# Mutating a minibinder against a DUF7572 protein

The target was a DUF7572 domain-containing protein from Actinomycetes.

Target sequence: MNTATLVRDLHWVNDAKLYRLDPPIGLPTGETVEHVVISIGPLTNGDHGTLVVAADEHGEVTSWTPLAAIEANTHDEAIALLGYGARS

Starting binder: MKLKKTKTFDLELESDDGYYTGEMEAYEDENGKIHLPATIEKKSKKTSDTELAKLVIDKVREYYSKDKPIAVFIFPQGENLRVVVLVEQ

Predicted starting complex, target first:
């Protein structure tokens, strides 16, 4: 079962939230990403985009090459599109 | 995600709290979206993050059509802000 667990709300703009992934995401480099920050960015046309970036367990971004840029309106929707089930 | 650098252009932002100038590098992802990362020096907080996002959108509009949707993501980075701009094509 692929789960994304909310670690905490970061309370920063773009509704940024820190998630722990089980299993972690495997990168082509062989590295794994256990934590992500998922942010919601309203588009100028009224739609929403989500940005998924690798982070450490404290919510500090570890790579500015995004893991994903997804069309989603909510964190749960973005998590589902990544192939995970949301847990809070 | 794979990003391919497409072009570089100057970024100049002026706010009550500061001024950023430098290179903005435009990258295209596998789905045709454009990513424009930048770092903005932040020395005080007179300008809200919402206002800052508007300034960034207005600047990016100088390089992309008005009809292209834009989203701005702002991340704290110590005393600075990391900004990632997505442009839908």
């Amino acid at each position: 079962m692929n789960t994304a667990t909310l670690v905490r709300d970061l309370h920063w703009v773009n509704d940024a939230k820190l998630y722990r992934l089980d299993p972690p995401i495997g990168l082509p480099t062989g590295e794994t990403v256990e934590h992500v920050v998922i942010s919601i960015g309203p588009l100028t046309n009224g739609d929403h985009g989500t940005l998924v970036v690798a982070a450490d367990e404290h919510g500090e971004v570890t790579s500015w090459t995004p893991l994903a840029a997804i069309e989603a309106n909510t964190h749960d929707e973005a998590i589902a599109l990544l192939g995970y089930g949301a847990r809070s | 995600m794979k990003l391919k650098k497409t072009k570089t252009f100057d970024l100049e932002l002026e706010s009550d709290d500061g001024y950023y100038t430098g290179e903005m590098e435009a990258y295209e992802d596998e789905n045709g979206k454009i990513h424009l990362p930048a770092t903005i020096e932040k020395k005080s907080k007179k300008t809200s993050d919402t206002e800052l996002a508007k300034l960034v959108i207005d600047k990016v509009r100088e390089y992309y059509s008005k009809d292209k949707p834009i989203a701005v993501f702002i991340f704290p980075q110590g005393e600075n802000l990391r900004v990632v701009v997505l442009v839908e094509q």

All structures and binding changes described here were predicted by computation rather than measured.

## Mutant 1

The binder received D49→L, V72→H, P76→W and R82→W. The original residues had contacted target V13, N14, W12 and W64, respectively. This mutant looked like a far worse binder than the start in the prediction. It could not be placed reliably on the target, so no single mutation could be blamed.

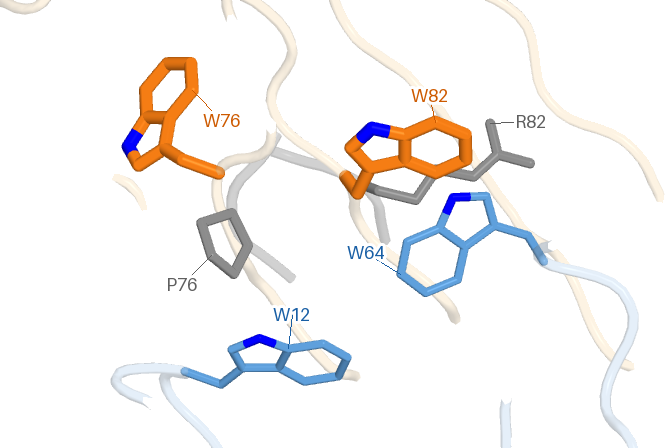
R82→W and P76→W near target W12 and W64, with old side chains gray, new ones orange and target residues blue. Throughout, dashed lines are the polar contacts of just the one model drawn; the text goes by what most predictions agree on, which may be fewer bonds.

## Mutant 2

I74→F enlarged a residue on binder strand 4 that lay against target V13 and hydrogen-bonded through its backbone to target N14. The mutation rendered the binder less potent in the model. Both contacts survived, and binder K33 gained one with target A69, so the contacts did not explain the decline.

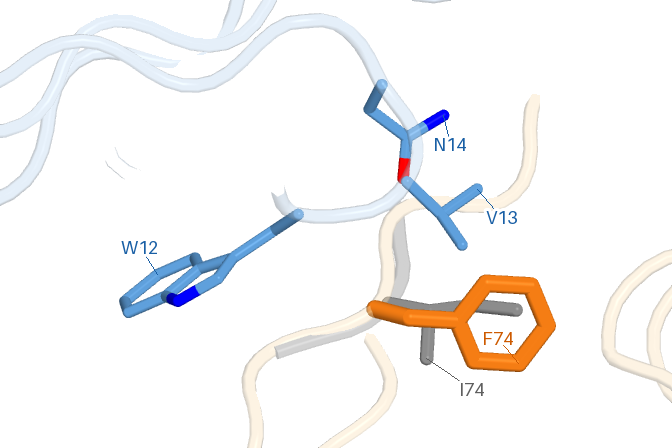
I74→F beside target W12, V13 and N14.

## Mutant 3

K45→R, I74→N and F75→L came together. Binder K45, in a loop, had no lasting target contact, while I74 touched target V13 and N14, and F75 touched target L51 and W64. Predicted affinity was greatly diminished, and no dependable binding geometry emerged. Trimming hydrophobic surface from adjacent strand positions may have contributed.

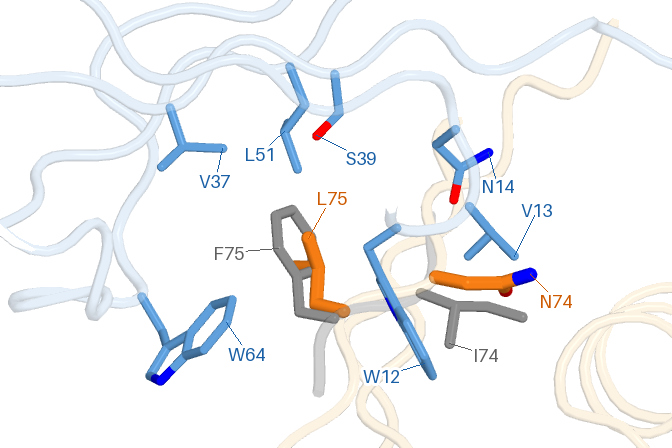
F75→L and I74→N, overlaid on the earlier pose, near target V13, N14, L51 and W64.

## Mutant 4

L3→K, K33→L and F75→M altered three binder strands. L3 had rested on target T65, K33 had grazed target A69, and F75 had met target L51 and W64. The computed binding verdict was strongly unfavorable. The binder shifted: K3 found no steady partner, L33 only brushed target P66, and M75 lay against target W12 and W64. Losing the hydrophobic contacts of L3 and F75 may have loosened the original seating.

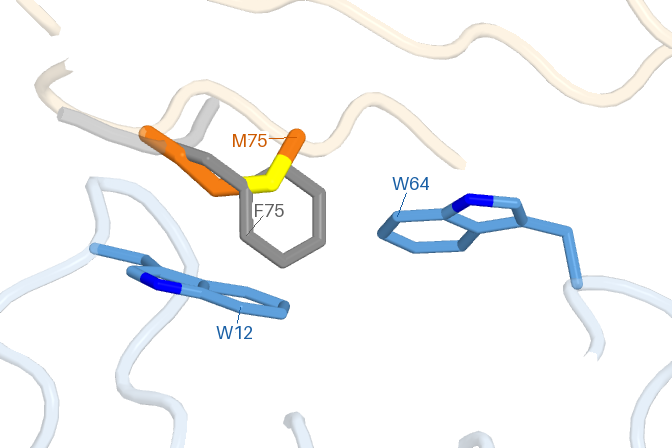
F75→M near target W12 and W64, with the old binder overlaid on the new pose.

## Mutant 5

This mutant combined D17→E, A53→K, I74→F and V84→N. Binder D17 (loop) and A53 (helix) had no steady contacts, I74 met target V13 and N14, and V84 on strand 5 pressed against target L51 and W64. It looked like a better binder in the model and became the working design.

E17 stayed clear of the target, K53 grazed target V13 and P42, and F74 kept the old contacts. N84 touched the target only lightly, while binder E25 gained a hydrogen bond to target W64 and binder M1 a backbone bond to target L67. Since I74→F alone had hurt, the gain probably depended on its companions, perhaps through a rearrangement around target W64.

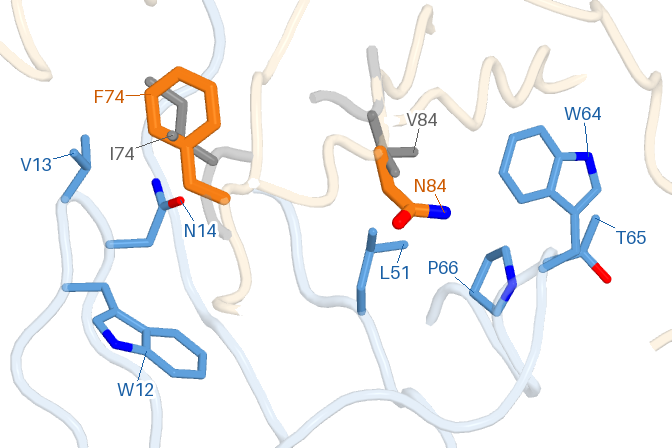
I74→F and V84→N with target V13, N14, L51 and W64.

## Mutant 6

M1→F, F73→I and F74→L followed. Binder M1 had lain along target P66 to A68, F73 had spanned target N14, S39, I40, G49 and L51, and F74 had met target V13 and N14. The mutations rendered the binder far less potent in the prediction, and its placement became uncertain. Isoleucine plausibly could not cover the broad patch beneath the F73 ring, though that change was not isolated.

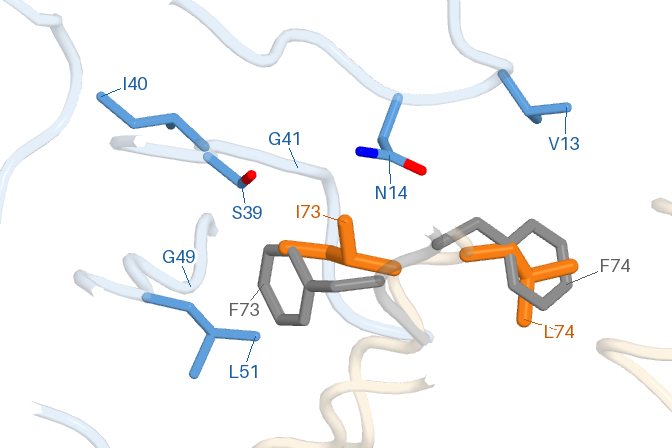
F73→I and F74→L near target V13, N14, S39, G49 and L51.

## Mutant 7

P37→F, A38→L and T39→Y added bulk to binder strand 3, where P37 rested on target W64 and the other two skimmed it. Predicted affinity was about retained, and the mutations were not kept. F37 and Y39 both packed against target W64, and F37 reached target P66, but the hydrogen bonds from binder M1 and E25 disappeared. The gains and losses may have cancelled.

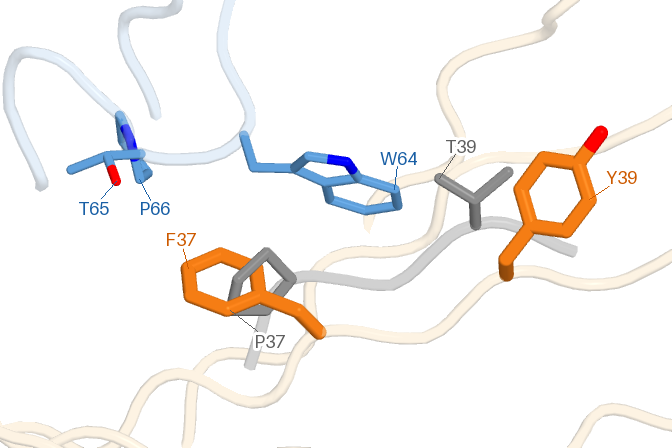
P37→F and T39→Y beside target W64, T65 and P66.

## Mutant 8

T50→E added a charge at a binder helix position with no lasting target contact. The predicted binding verdict was neutral, and the working design stood. E50 found no partner either, which probably explained the indifference.

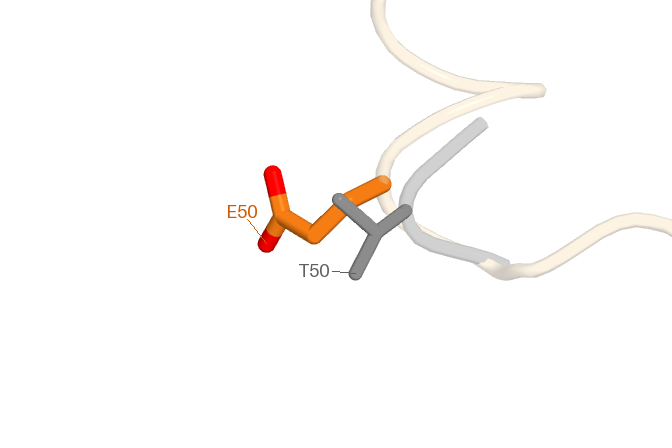
T50→E, with no target residue near enough to draw.

## Mutant 9

K7→F and E23→L, on binder strands 1 and 2, joined T50→E. None of the old residues had steadily touched the target. The mutant looked like a better binder computationally, and all three mutations were carried forward. F7 remained off the interface, L23 grazed target W64, E50 grazed target V13, and binder F73 picked up target G41. These small changes offered no clear explanation.

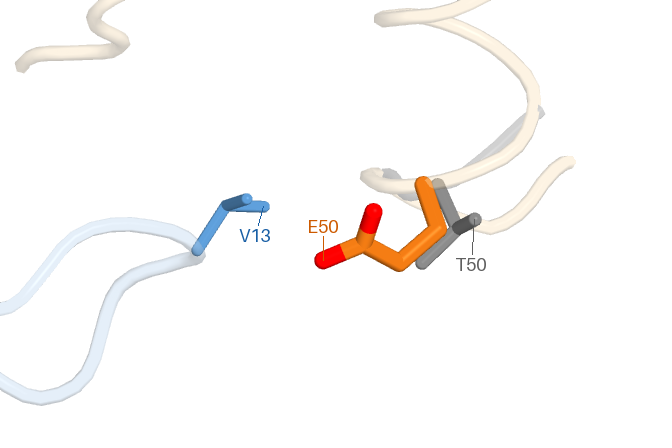
T50→E near target V13.

## Mutant 10

R82→W replaced a binder strand 5 arginine that lay against target V61 and W64 and hydrogen-bonded to the backbone of target S63 and W64. It rendered the binder less potent in the model. W82 packed in the same area, but those bonds vanished, as did the ones from binder M1 and E25. Aromatic bulk apparently could not replace arginine's hydrogen-bond donors.

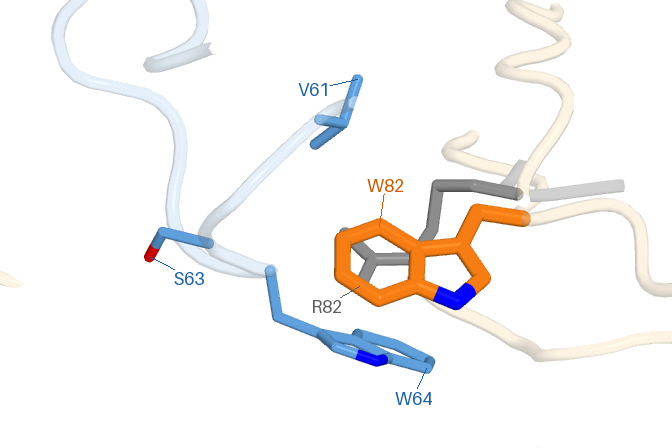
R82→W beside target V61, S63 and W64.

## Mutant 11

Y27→Q, K33→N and P69→L came next. Binder Y27 had hydrogen-bonded to target W64 and touched target T65, K33 had formed a salt bridge with target E71, and P69 had rested on target L43 and N45. Computed affinity fell sharply from the working design. L69 preserved its loop's contacts, but Q27 disengaged and N33 merely brushed target I70. The shorter, uncharged replacements at 27 and 33 were therefore the likelier causes.

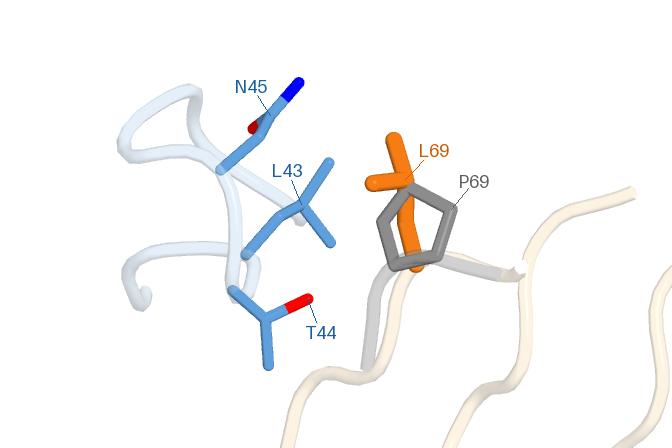
P69→L beside target L43, T44 and N45.

## Mutant 12

M1→L, P37→V and F75→L exchanged nonpolar residues. Binder M1 had contacted target P66 to A68, P37 target W64, and F75 target W12, V37, S39, V53 and V61. The modelled binding verdict was unfavorable. V37 on the binder held its contact, but L1 lost the backbone bond to target L67, and L75 no longer reached target V37 or S39. Shape seemed to matter beyond hydrophobicity.

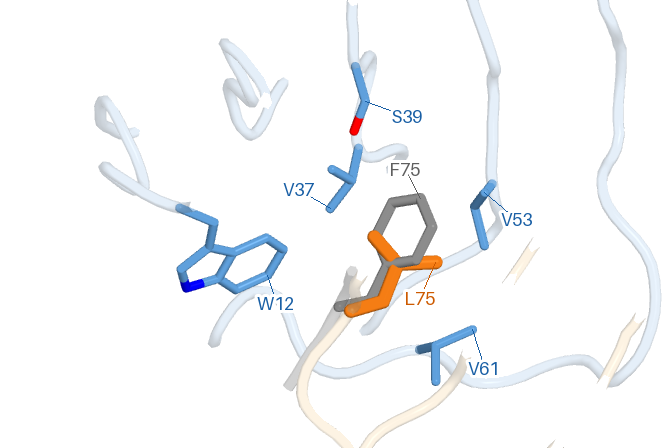
F75→L among target W12, V37, S39, V53 and V61.

## Mutant 13

L23→K changed a binder strand 2 residue that had only skimmed target W64. The mutant looked like a better binder in the prediction and became the working design. K23 made no steady target contact, leaving the gain unexplained by the interface. Lysine may simply have suited a partly exposed position.

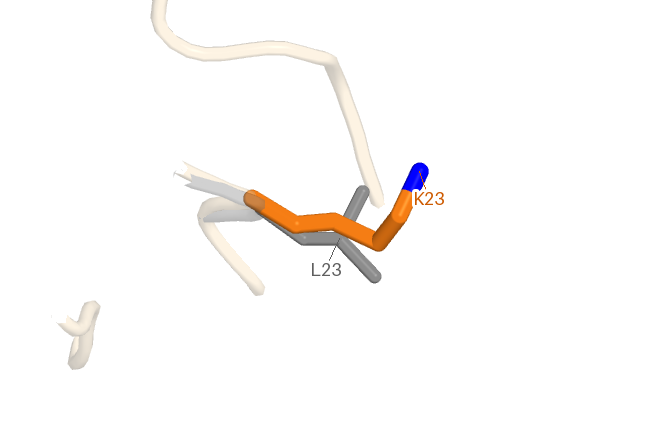
L23→K, with no target residue within drawing range.

## Mutant 14

R82→K kept the positive charge of the binder residue that bonded to the backbone of target S63 and W64. It rendered the binder far less potent in the model. K82 touched target V61 and W64 without those bonds, and binder E25 lost its bond to target W64. Arginine's longer reach and forked guanidinium group probably supplied what charge alone could not.

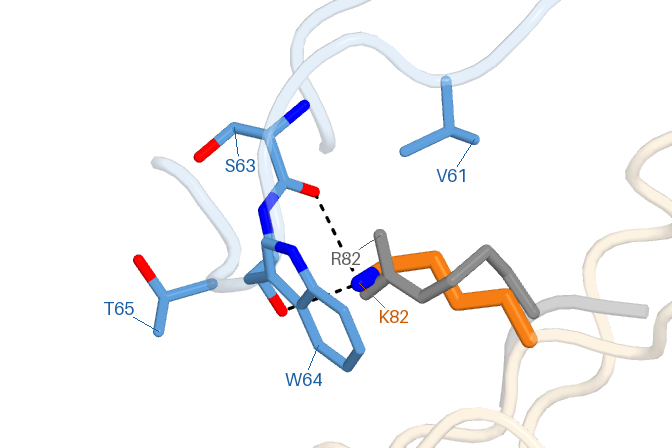
R82→K near target V61, S63, W64 and T65.

## Mutant 15

F75→M, R82→M and L86→F were combined. Binder F75 had covered target V37, S39, V53 and V61, R82 had bonded to target S63 and W64, and L86 had lightly touched target L43, G49, L51 and A69. Predicted affinity was greatly diminished. M75 traded target V37 and S39 for W12 and L51, and F86 settled on target L51 and A69. M82 could not make arginine's hydrogen bonds, a likely cost given the single mutations there.

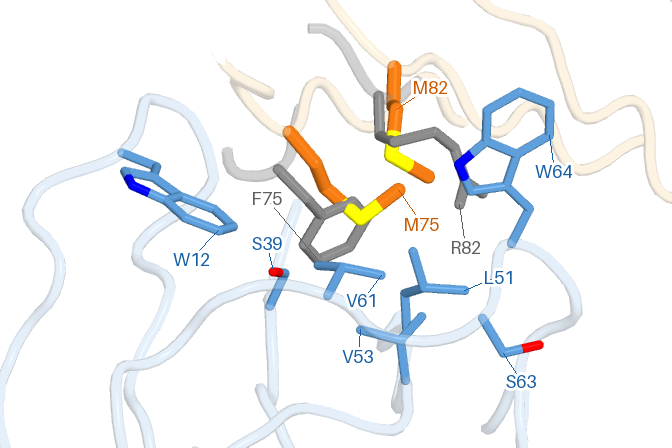
F75→M and R82→M near target W12, V53, V61, S63 and W64.

## Mutant 16

This mutant carried E25→L, K53→V, A71→Y and F73→S. Binder E25 had bonded to target W64, K53 had grazed target V13 and P42, A71 had touched target L43, and F73 had covered the patch around target G41 and G49. The computed binding verdict was strongly unfavorable. No trustworthy complex emerged, so the loss of the F73 ring and crowding by Y71 remained only possible explanations.

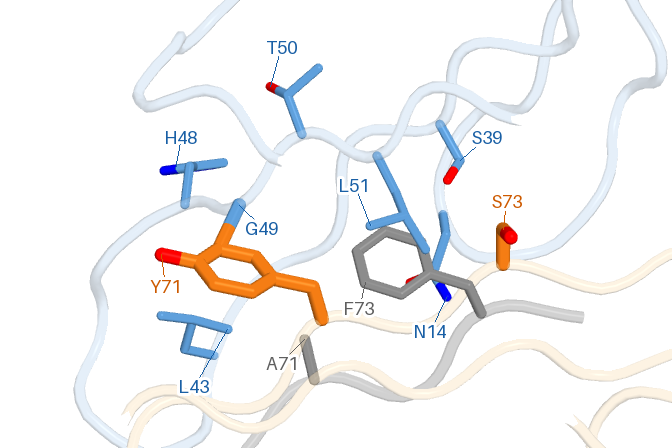
F73→S and A71→Y near target N14, S39, L43, G49 and L51.

## Mutant 17

N84→I put a branched hydrophobic residue where the binder's asparagine had brushed target L51 and W64 to P66. The mutant looked like a far worse binder in the model. I84 packed against target L51 and W64, but binder E25 lost its bond to that tryptophan and binder Y27 its packing there. The E25 bond had also been absent with the original valine, suggesting that close packing at 84 interfered with its neighbors.

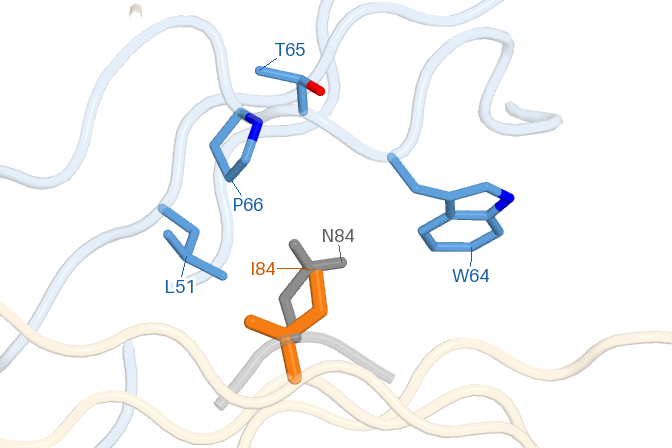
N84→I beside target L51, W64, T65 and P66.

## Mutant 18

T6→L altered a binder strand 1 residue without steady target contact. It rendered the binder neither more nor less potent in the prediction and was not kept. L6 also stayed off the interface. Binder N84 gained a hydrogen bond to the backbone of target W64 while binder F74 lost its bond to target N14, perhaps an even trade.

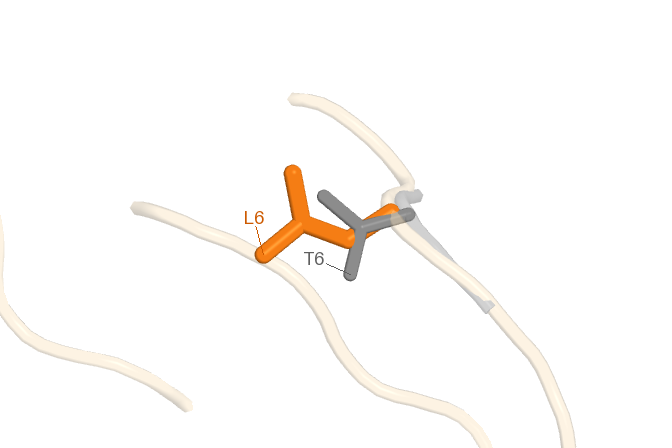
T6→L, with no target residue close enough to show.

## The best design

Mutant 13 was the best overall, predicted to bind far better than the start. It carried K7→F, D17→E, E23→K (by way of leucine), T50→E, A53→K, I74→F and V84→N.

Final sequence: MKLKKTFTFDLELESDEGYYTGKMEAYEDENGKIHLPATIEKKSKKTSDEELKKLVIDKVREYYSKDKPIAVFFFPQGENLRVNVLVEQ

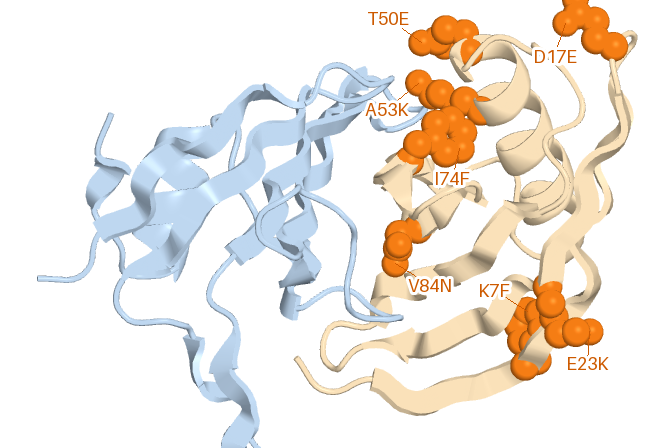
The final complex, with the target pale blue, the binder pale orange and side chains that differ from the start as orange spheres.

## What the predictions favored

Binder strand 4 ran through the heart of the modelled interface, with backbone hydrogen bonds from I70 to target T44 and from V72 and F74 to target N14. The predictions favored phenylalanine at 73, over target G41, G49 and L51, and at 75, against target V37, V53 and V61. Every mutant that removed either ring fared worse, although all carried other mutations too.

Around target W64, the predictions favored a mix of packing and polar bonds: arginine at binder position 82, asparagine at 84, and E25 and Y27 alongside. The clearest things to avoid were lysine or tryptophan at 82 and isoleucine at 84. With less certainty, the predictions supported keeping binder M1 and L3 along target T65 to A68, and K33 opposite target E71. Extra bulk at binder positions 37 to 39 brought no net gain, whereas lysine in place of leucine at 23 helped without steadily touching the target.